# Case Study: Side-Chain Swaps in a Minibinder for the Toxin RelE

The target is the addiction module toxin RelE from Bacillales.

Target sequence: MSKQKYESEFHPKFFDTLDDATDHMTEEEFSMFYELFEHERKILEKNPYNNSRECKYGILREKGFRTMTFHSKLPKNGTGDMRIIFEVNEETKIVFYFAVGKRINERPRPADDIYSKAENMLKESQWNNN

Starting binder sequence: MMSEDQIKFKVMASVFLKFGVEGVDMEDVMEMLKQGTSLEDIVNEVMKDASPEAKEEALEEVERRLAAQ

Predicted complex (target, then binder):
């Protein structure tokens, strides 16, 4: 039985979030991050549901976004520090990468947290009538 | 502030992601940049298994993003 495969597409501002998430990294740190991110992207292309979860709150939940946890560096210790925020189009078989970045586990949630950034990207789109 | 090589490094990583290039070793990319390897030669090496059309499109995208800096 042939495997079902999804293709990847990226929101234009995804690369801005990638830059923001990685602008403090050395070359070695970024290379490790890139390898780890690519590994997760390949997992999502194979099955976008198996190792991810629905976003639980707010506009990200309302719009049906999913999130996947991963580690920015090796060795992997504890819960991954990074999130990929994406949605899946089952009609076209596309995983649509919306944002990537570090989870900042503080209360109240800071503006630099990846979920805050993703929410702001959505609010800007709705504000401008997409 | 990022240096020019660091800007090129990050731009190339983003383009390789956009084009779905597999097996990219970004340490090798930075090493090539430090040695003065041209962007065209880096794309040709990293995307050696891709069609000539894909390599040209990727190189154009790299150059476009760098010009937008």
């Amino acid at each position: 039985m042939s495997k079902q495969k999804y293709e990847s597409e990226f929101h234009p501002k995804f690369f801005d979030t990638l830059d923001d998430a990685t602008d403090h990294m050395t070359e070695e740190e970024f290379s490790m991050f890139y390898e780890l991110f690519e590994h997760e992207r390949k997992i999502l292309e194979k099955n976008p549901y198996n190792n991810s979860r629905e976003c639980k709150y707010g506009i990200l939940r309302e719009k049906g976004f999913r999130t996947m946890t991963f580690h920015s560096k090796l060795p992997k210790n504890g819960t991954g520090d990074m999130r990929i925020i994406f949605e899946v189009n089952e009609e076209t078989k596309i995983v649509f990468y919306f944002a990537v970045g570090k989870r900042i586990n503080e209360r109240p949630r800071p503006a630099d947290d990846i979920y805050s950034k993703a929410e702001n990207m959505l609010k800007e789109s709705q504000w401008n009538n997409n | 502030m990022m240096s020019e090589d660091q800007i090129k490094f990050k731009v190339m990583a983003s383009v390789f992601l956009k084009f779905g290039v597999e097996g990219v070793d970004m340490e090798d990319v930075m090493e090539m940049l430090k040695q003065g390897t041209s962007l065209e030669d880096i794309v040709n090496e990293v995307m050696k298994d891709a069609s000539p059309e894909a390599k040209e499109e990727a190189l154009e995208e790299v150059e476009r993003r760098l010009a937008a800096q």

Everything that follows, the structures as well as the rankings, was computed by a model and not measured at the bench.

## 1. E22K

The first candidate carried one swap, E22K, in the loop after the binder's helix 1. In the starting design, the first incumbent, E22 formed a salt bridge with the target's K42. The prediction put the two level, so the incumbent stayed. K22 formed a salt bridge with the target's E45 instead, but it also sat close to the like-charged R41. This edge of the target carries both charges, so reversing the binder's charge probably traded one attraction for another.

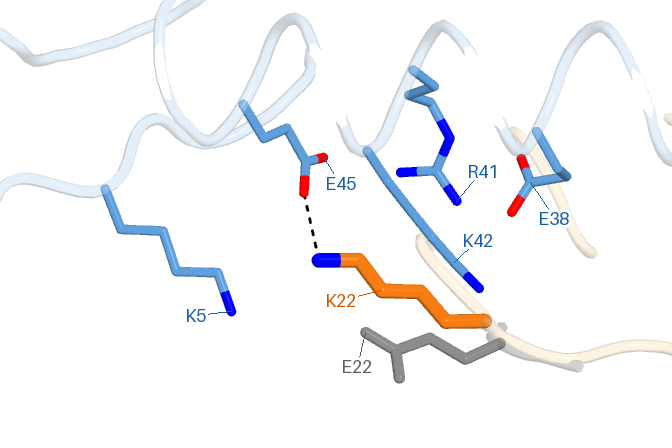
Close-up of E22K, with the old side chain in gray, the new one in orange and the target's K5, E38, R41, K42 and E45 in blue. Here and below, any dashes link polar atoms that lie close in one sampled model; the text counts only contacts that most of the models share.

## 2. E27Y

The next swap, E27Y, fell in the binder's helix 2. The binder's E27 made only glancing contact with the target's S31. The candidate came out far ahead in the prediction and became the new incumbent. Y27 hydrogen-bonded to S31 through its own backbone, while K34 of the binder lost its salt bridge with the target's E27. That is a small change in contacts for so large a predicted gain. One likely contribution is the removal of a negative charge from a spot near the target's acidic E28.

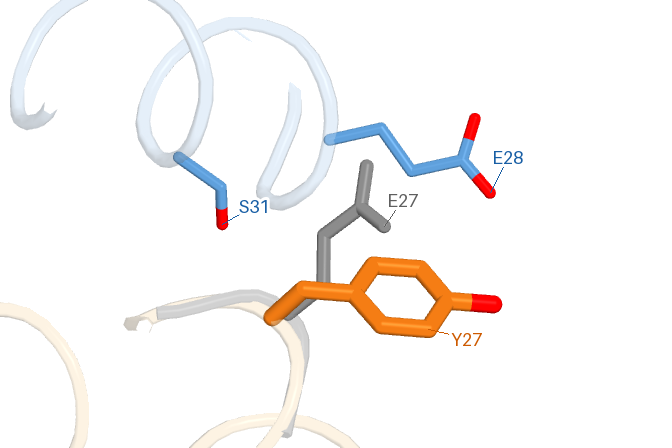
Close-up of E27Y, with the target's E28 and S31.

## 3. E22I + M30L

Two swaps came together here: E22I in the loop and M30L in helix 2. In the incumbent, E22 only brushed the target's K42, and M30 packed against the target's E27. The pair ranked worse, and the incumbent held. I22 skimmed the target's K5, R41 and K42, while L30 packed against E27 and E28. Elsewhere the binder's L17 lost its contact with E38, and Y27 exchanged its backbone hydrogen bond to S31 for packing on the same residue. A greasy side chain among basic residues offers them no charge partner, which may have hurt, but the pair doesn't show which swap mattered.

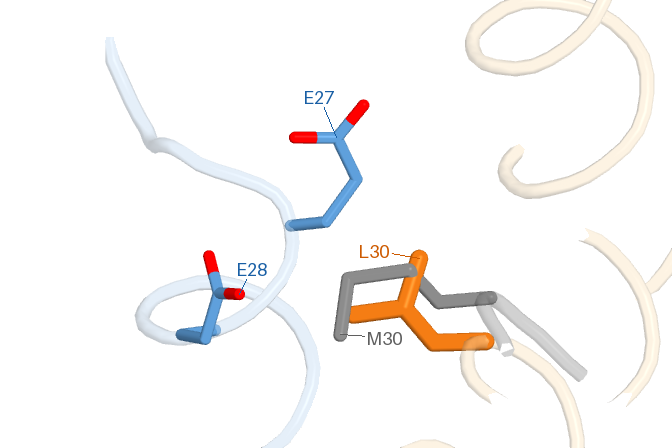
Close-up of M30L, with the target's E27 and E28.

## 4. V62A

V62A lay in the binder's helix 4, where V62 had no lasting contact with the target. The predicted effect was positive, and the candidate became the incumbent. A62 didn't touch the target either. The only change recorded at the interface was an unfavorable one, with the binder's D25 now close to the like-charged E35 of the target. The contacts therefore don't explain the gain.

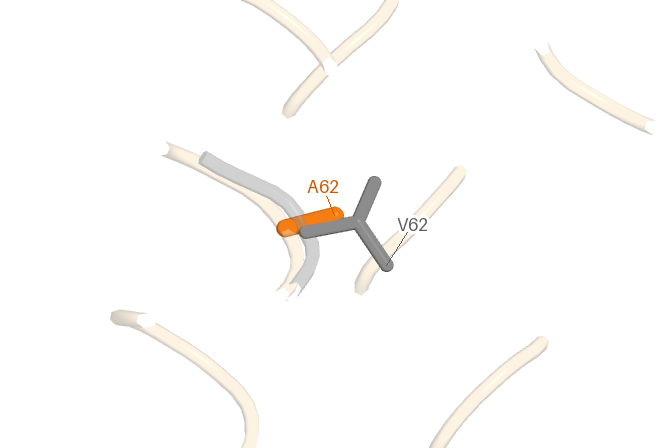
Close-up of V62A, where no target residue is near enough to be drawn.

## 5. K18N

K18N changed a residue in helix 1 whose side chain lay against the target's F15. The candidate ranked about even with the incumbent, which was retained. N18 packed against F15 as well. Losing the positive charge made little predicted difference, perhaps because this contact was with an uncharged aromatic ring.

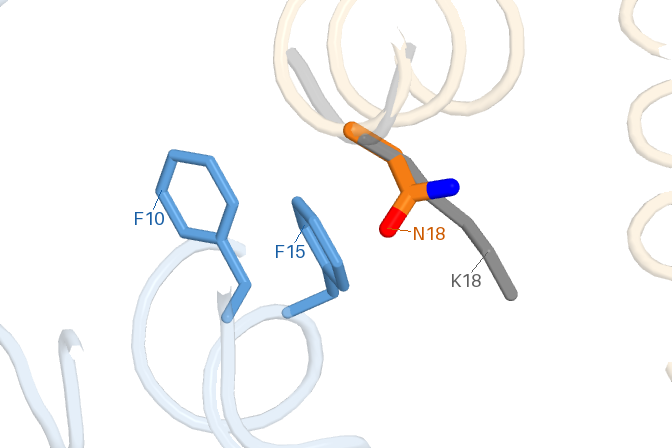
Close-up of K18N, with the target's F10 and F15.

## 6. L17Y

L17Y tested a helix 1 position surrounded by target side chains: L17 packed on F15, Y34, F37 and E38. The candidate came out far behind in the prediction, and the incumbent stayed. The model no longer placed the binder with any confidence, so there are no new contacts to interpret. Tyrosine is larger than leucine and carries a polar hydroxyl, and it may simply have been too big for this mostly greasy site.

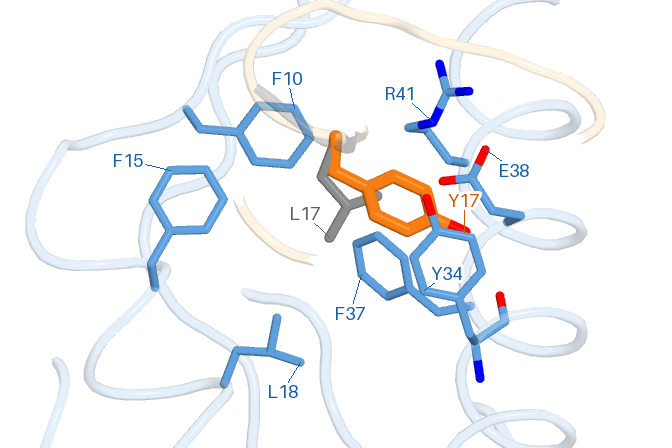
Close-up of L17Y, laid onto the earlier design's pose, with the target's F10, F15, L18, Y34, F37, E38 and R41.

## 7. S14V + R65I

This candidate joined S14V in helix 1 with R65I in helix 4. Both original residues packed on the target's F15. The predicted effect was strongly negative, and the pair was dropped. V14 still lay against F15, but I65 lost its hold on the target. The lost arginine contact may be part of the reason, as may the added bulk at position 14; the pair can't separate them.

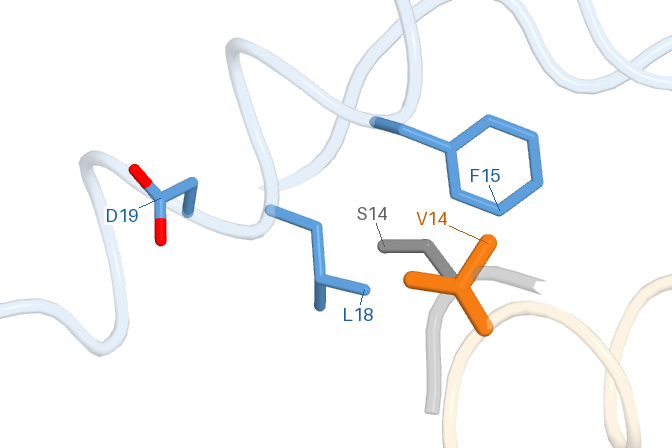
Close-up of S14V, with the target's F15, L18 and D19.

## 8. K10R + V24P

K10R in helix 1 was paired with V24P in the loop. K10 hydrogen-bonded to the target's T22 and packed on F30, while V24 packed on Y34. The candidate ranked far worse, leaving the incumbent in place. On paper the contacts looked richer: R10 kept its bond to T22, added hydrogen bonds to the backbone of T22 and M25, and packed on T22 and F30. P24 still met Y34. The contacts don't account for the drop, though proline's rigidity may have disturbed the loop.

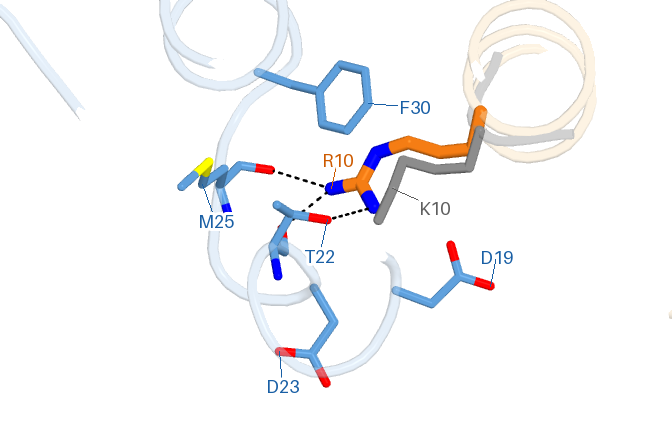
Close-up of K10R, with the target's D19, T22, D23, M25 and F30.

## 9. Q6E

Q6E altered a helix 1 residue that hydrogen-bonded to the target's E27. The candidate ranked worse, and the swap wasn't kept. E6 now sat close to E27 with the same negative charge. Repulsion between the two acids is the likely reason, since neutral glutamine could be a partner to E27 where glutamate could not.

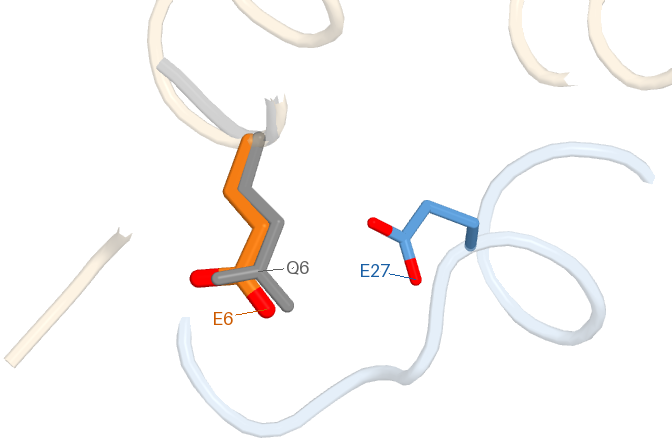
Close-up of Q6E, with the target's E27.

## 10. F9L + M30A

Two swaps to smaller side chains were combined: F9L in helix 1 and M30A in helix 2. F9 packed on the target's E27 and F30, and M30 on E27. The pair came out ahead in the prediction and became the incumbent. L9 kept both of F9's contacts, whereas A30 only grazed S31. The binder's K10 now packed on the target's D19 and hydrogen-bonded to its backbone, and D25 was no longer crowded by E35. Against that, D5 came close to the like-charged E27, and V24 lost its packing on Y34. The smaller side chains may have let the surfaces settle together better, but the credit can't be divided between them.

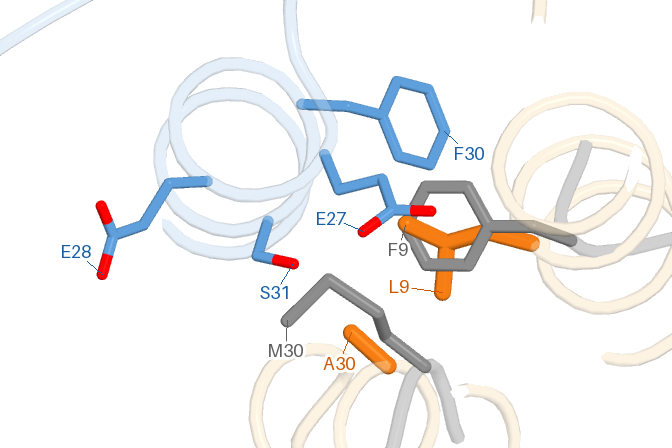
Close-up of F9L and M30A, with the target's E27, E28, F30 and S31.

## 11. E22Y

E22Y returned to the loop position of the first candidate. In the current incumbent, E22 sat near the target's E45, acid facing acid. The candidate ranked better and took over as incumbent. Y22 packed on F10 and R41 and hydrogen-bonded to the backbone of S8. K10 of the binder shifted too, giving up its packing on D19 for contacts with T22. An aromatic ring probably suits this site because it can lie against both a phenylalanine and an arginine, with no charge to clash with E45.

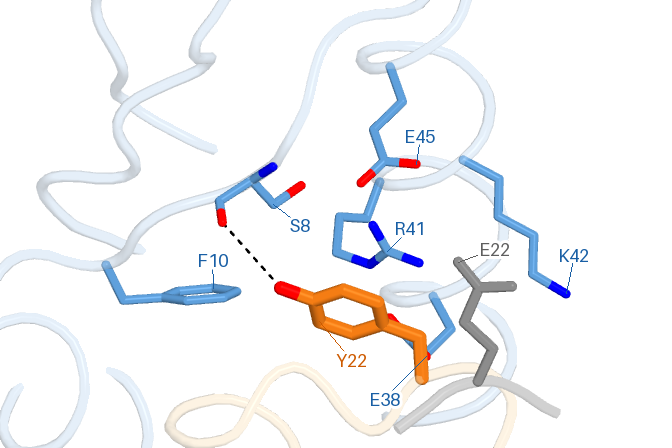
Close-up of E22Y, with the target's S8, F10, E38, R41, K42 and E45.

## 12. Q6M + Y22E

Q6M in helix 1 came with Y22E, which restored the loop's earlier glutamate. Q6 packed on the target's E27, hydrogen-bonded to it through its own backbone, and used its side chain to reach the backbone of M25. Y22 held S8, F10 and R41. The prediction showed no real difference, so the incumbent stayed. M6 packed on T26, E27 and F30, while E22 regained its salt bridge with K42 but again sat near E45. Methionine's greasy contacts may have offset the loss of tyrosine, though the pair doesn't prove it.

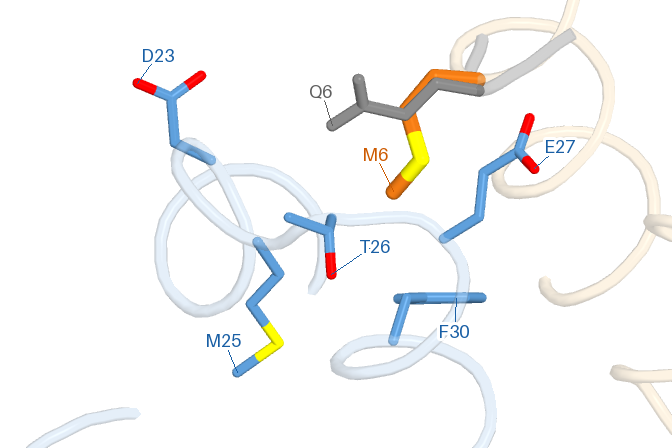
Close-up of Q6M, with the target's D23, M25, T26, E27 and F30.

## 13. L17M + M26F

L17M in helix 1 was joined by M26F in helix 2. L17 packed on the target's F10, F15, Y34 and F37. M26 packed on S31 and Y34, and its backbone hydrogen-bonded to S31. The candidate came out far behind, and the incumbent was kept. M17 preserved all of L17's contacts and added R41, but F26 kept only Y34. The loss of both contacts with S31 is a plausible cause, though a share may belong to L17M.

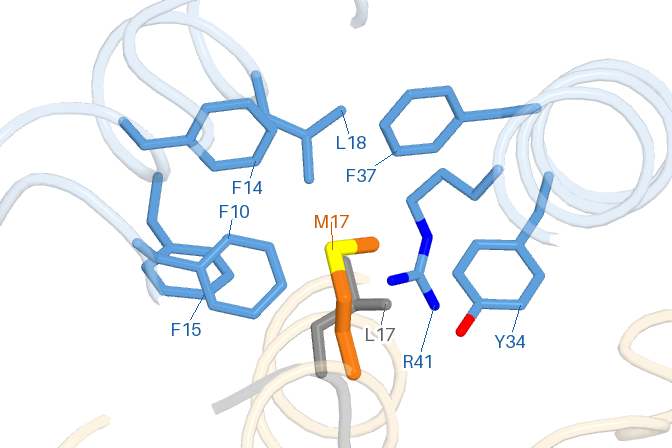
Close-up of L17M, with the target's F10, F14, F15, L18, Y34, F37 and R41.

## 14. V24A

V24A trimmed a loop residue that lightly touched the target's Y34 and E38. The predicted effect was negative, and valine was retained. A24 kept only the slight contact with Y34. Nearby, Y22 gained hydrogen bonds to R41 and E45 but lost its packing on F10. Alanine's smaller greasy surface may have cost some of the fit here.

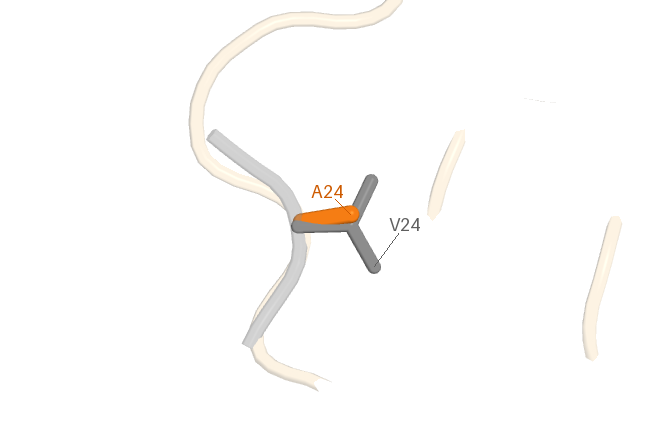
Close-up of V24A, where no target residue is near enough to be drawn.

## 15. M2H

M2H fell near the binder's start, in the loop before helix 1, where M2 just reached the target's D23. The candidate ranked level with the incumbent, which stayed. H2 packed on D23 and hydrogen-bonded to both its side chain and its backbone, while K10 lost its hydrogen bond to the backbone of T22. The polar gain and the polar loss may have roughly cancelled.

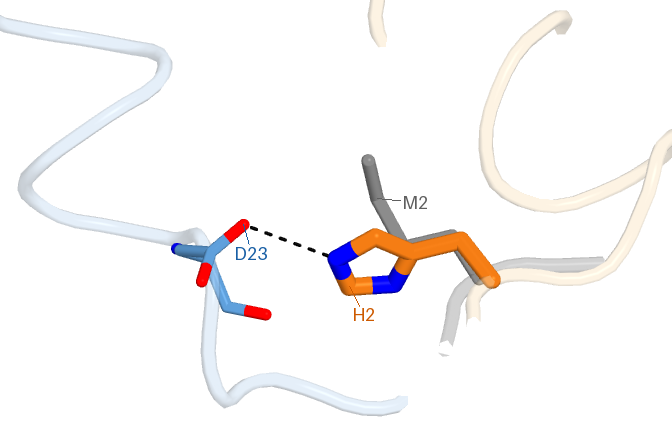
Close-up of M2H, with the target's D23.

## 16. S14I

S14I tested helix 1 again at the serine that packed on the target's F15. The candidate ranked far worse and was set aside. I14 still packed on F15, but the surroundings changed: K18 lost its contact with F15, Y22 lost F10, and K10 moved to a salt bridge with D19. Isoleucine is much bulkier than serine, and the extra size may have pushed neighboring contacts out of place.

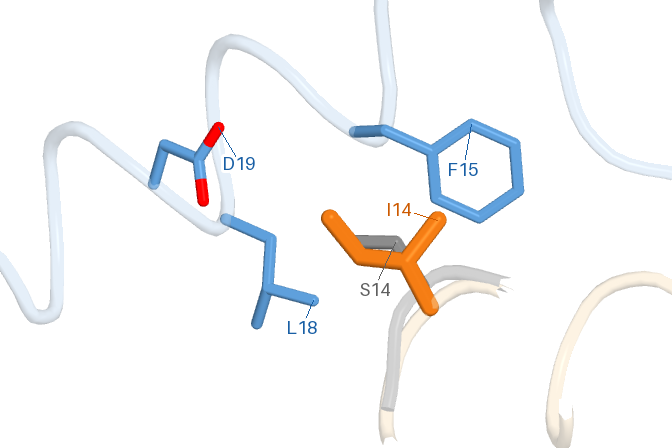
Close-up of S14I, with the target's F15, L18 and D19.

## 17. S14Y + M26L

S14Y in helix 1 was combined with M26L in helix 2. S14 packed on the target's F15; M26 packed on S31 and Y34 and hydrogen-bonded to S31 through its backbone. The pair came out far behind in the prediction, and the incumbent held. Y14 packed on F15, L18 and D19 and hydrogen-bonded to D19, while L26 packed on F30, S31 and Y34 without the backbone bond. Q6 lost its hydrogen bonds to M25 and E27. New contacts evidently didn't make up for the disturbance, which may owe something to tyrosine's size.

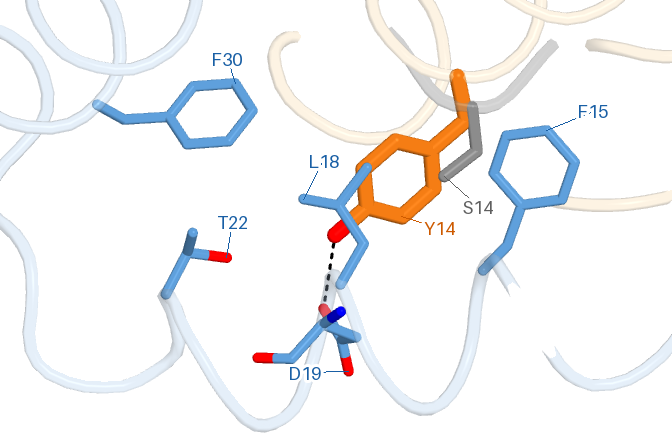
Close-up of S14Y, with the target's F15, L18, D19, T22 and F30.

## 18. A50F

A50F placed a large aromatic in a binder loop where A50 had no lasting contact with the target. The candidate ranked worse, and alanine stayed. F50 didn't reach the target either. K18 lost its packing on F15, and Y22 exchanged F10 for hydrogen bonds to R41 and E45. How a swap so far from the target led to this isn't clear from the contacts.

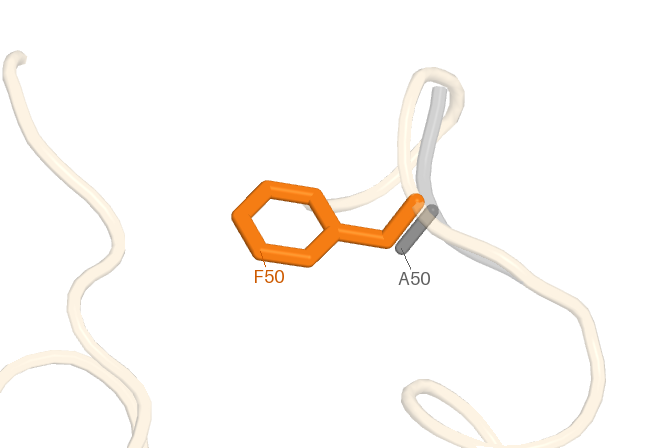
Close-up of A50F, where no target residue is near enough to be drawn.

## The Final Design

The best design overall was the incumbent set by E22Y. It carried E27Y, V62A, F9L, M30A and E22Y, and it ranked far better than the start in the prediction.

Final binder sequence: MMSEDQIKLKVMASVFLKFGVYGVDMYDVAEMLKQGTSLEDIVNEVMKDASPEAKEEALEEAERRLAAQ

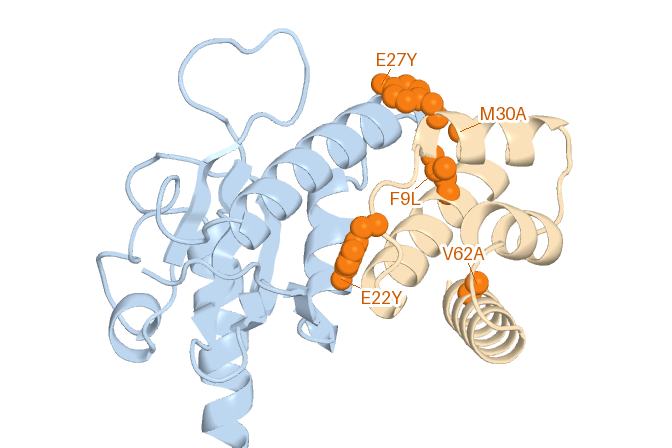
The whole final complex, with the target in pale blue, the binder in pale orange and the side chains that differ from the start as orange spheres.

## What This Target Wants from a Binder

The predictions favor a greasy center on the binder's helix 1. L17 sits among the target's F10, F15, Y34 and F37, and leucine is the safest choice there: tyrosine ranked far worse alone, as did methionine alongside M26F. Position 14, against F15, should stay small. Isoleucine alone ranked far worse, and so did the pairs containing valine or tyrosine.

Near the target's E27, the binder should avoid acids. Glutamine suited position 6 better than glutamate, and methionine remains possible, having been tried only in a pair. Lysine at position 10 serves the stretch from D19 to T22; arginine was tested only beside V24P, so its own effect is unknown.

Tyrosine is favored at position 27, near S31, and at position 22, beside F10 and R41. Methionine at 26 and valine at 24 are best kept, though both replacements at 26 came in pairs. Leucine at 9 and alanine at 30 did well together, but their separate worth is untested.

Positions 2 and 18 tolerated the swaps tried. Positions 62 and 50 are a caution: neither touches the target, yet changes at both shifted the prediction, so residues away from the interface deserve testing too.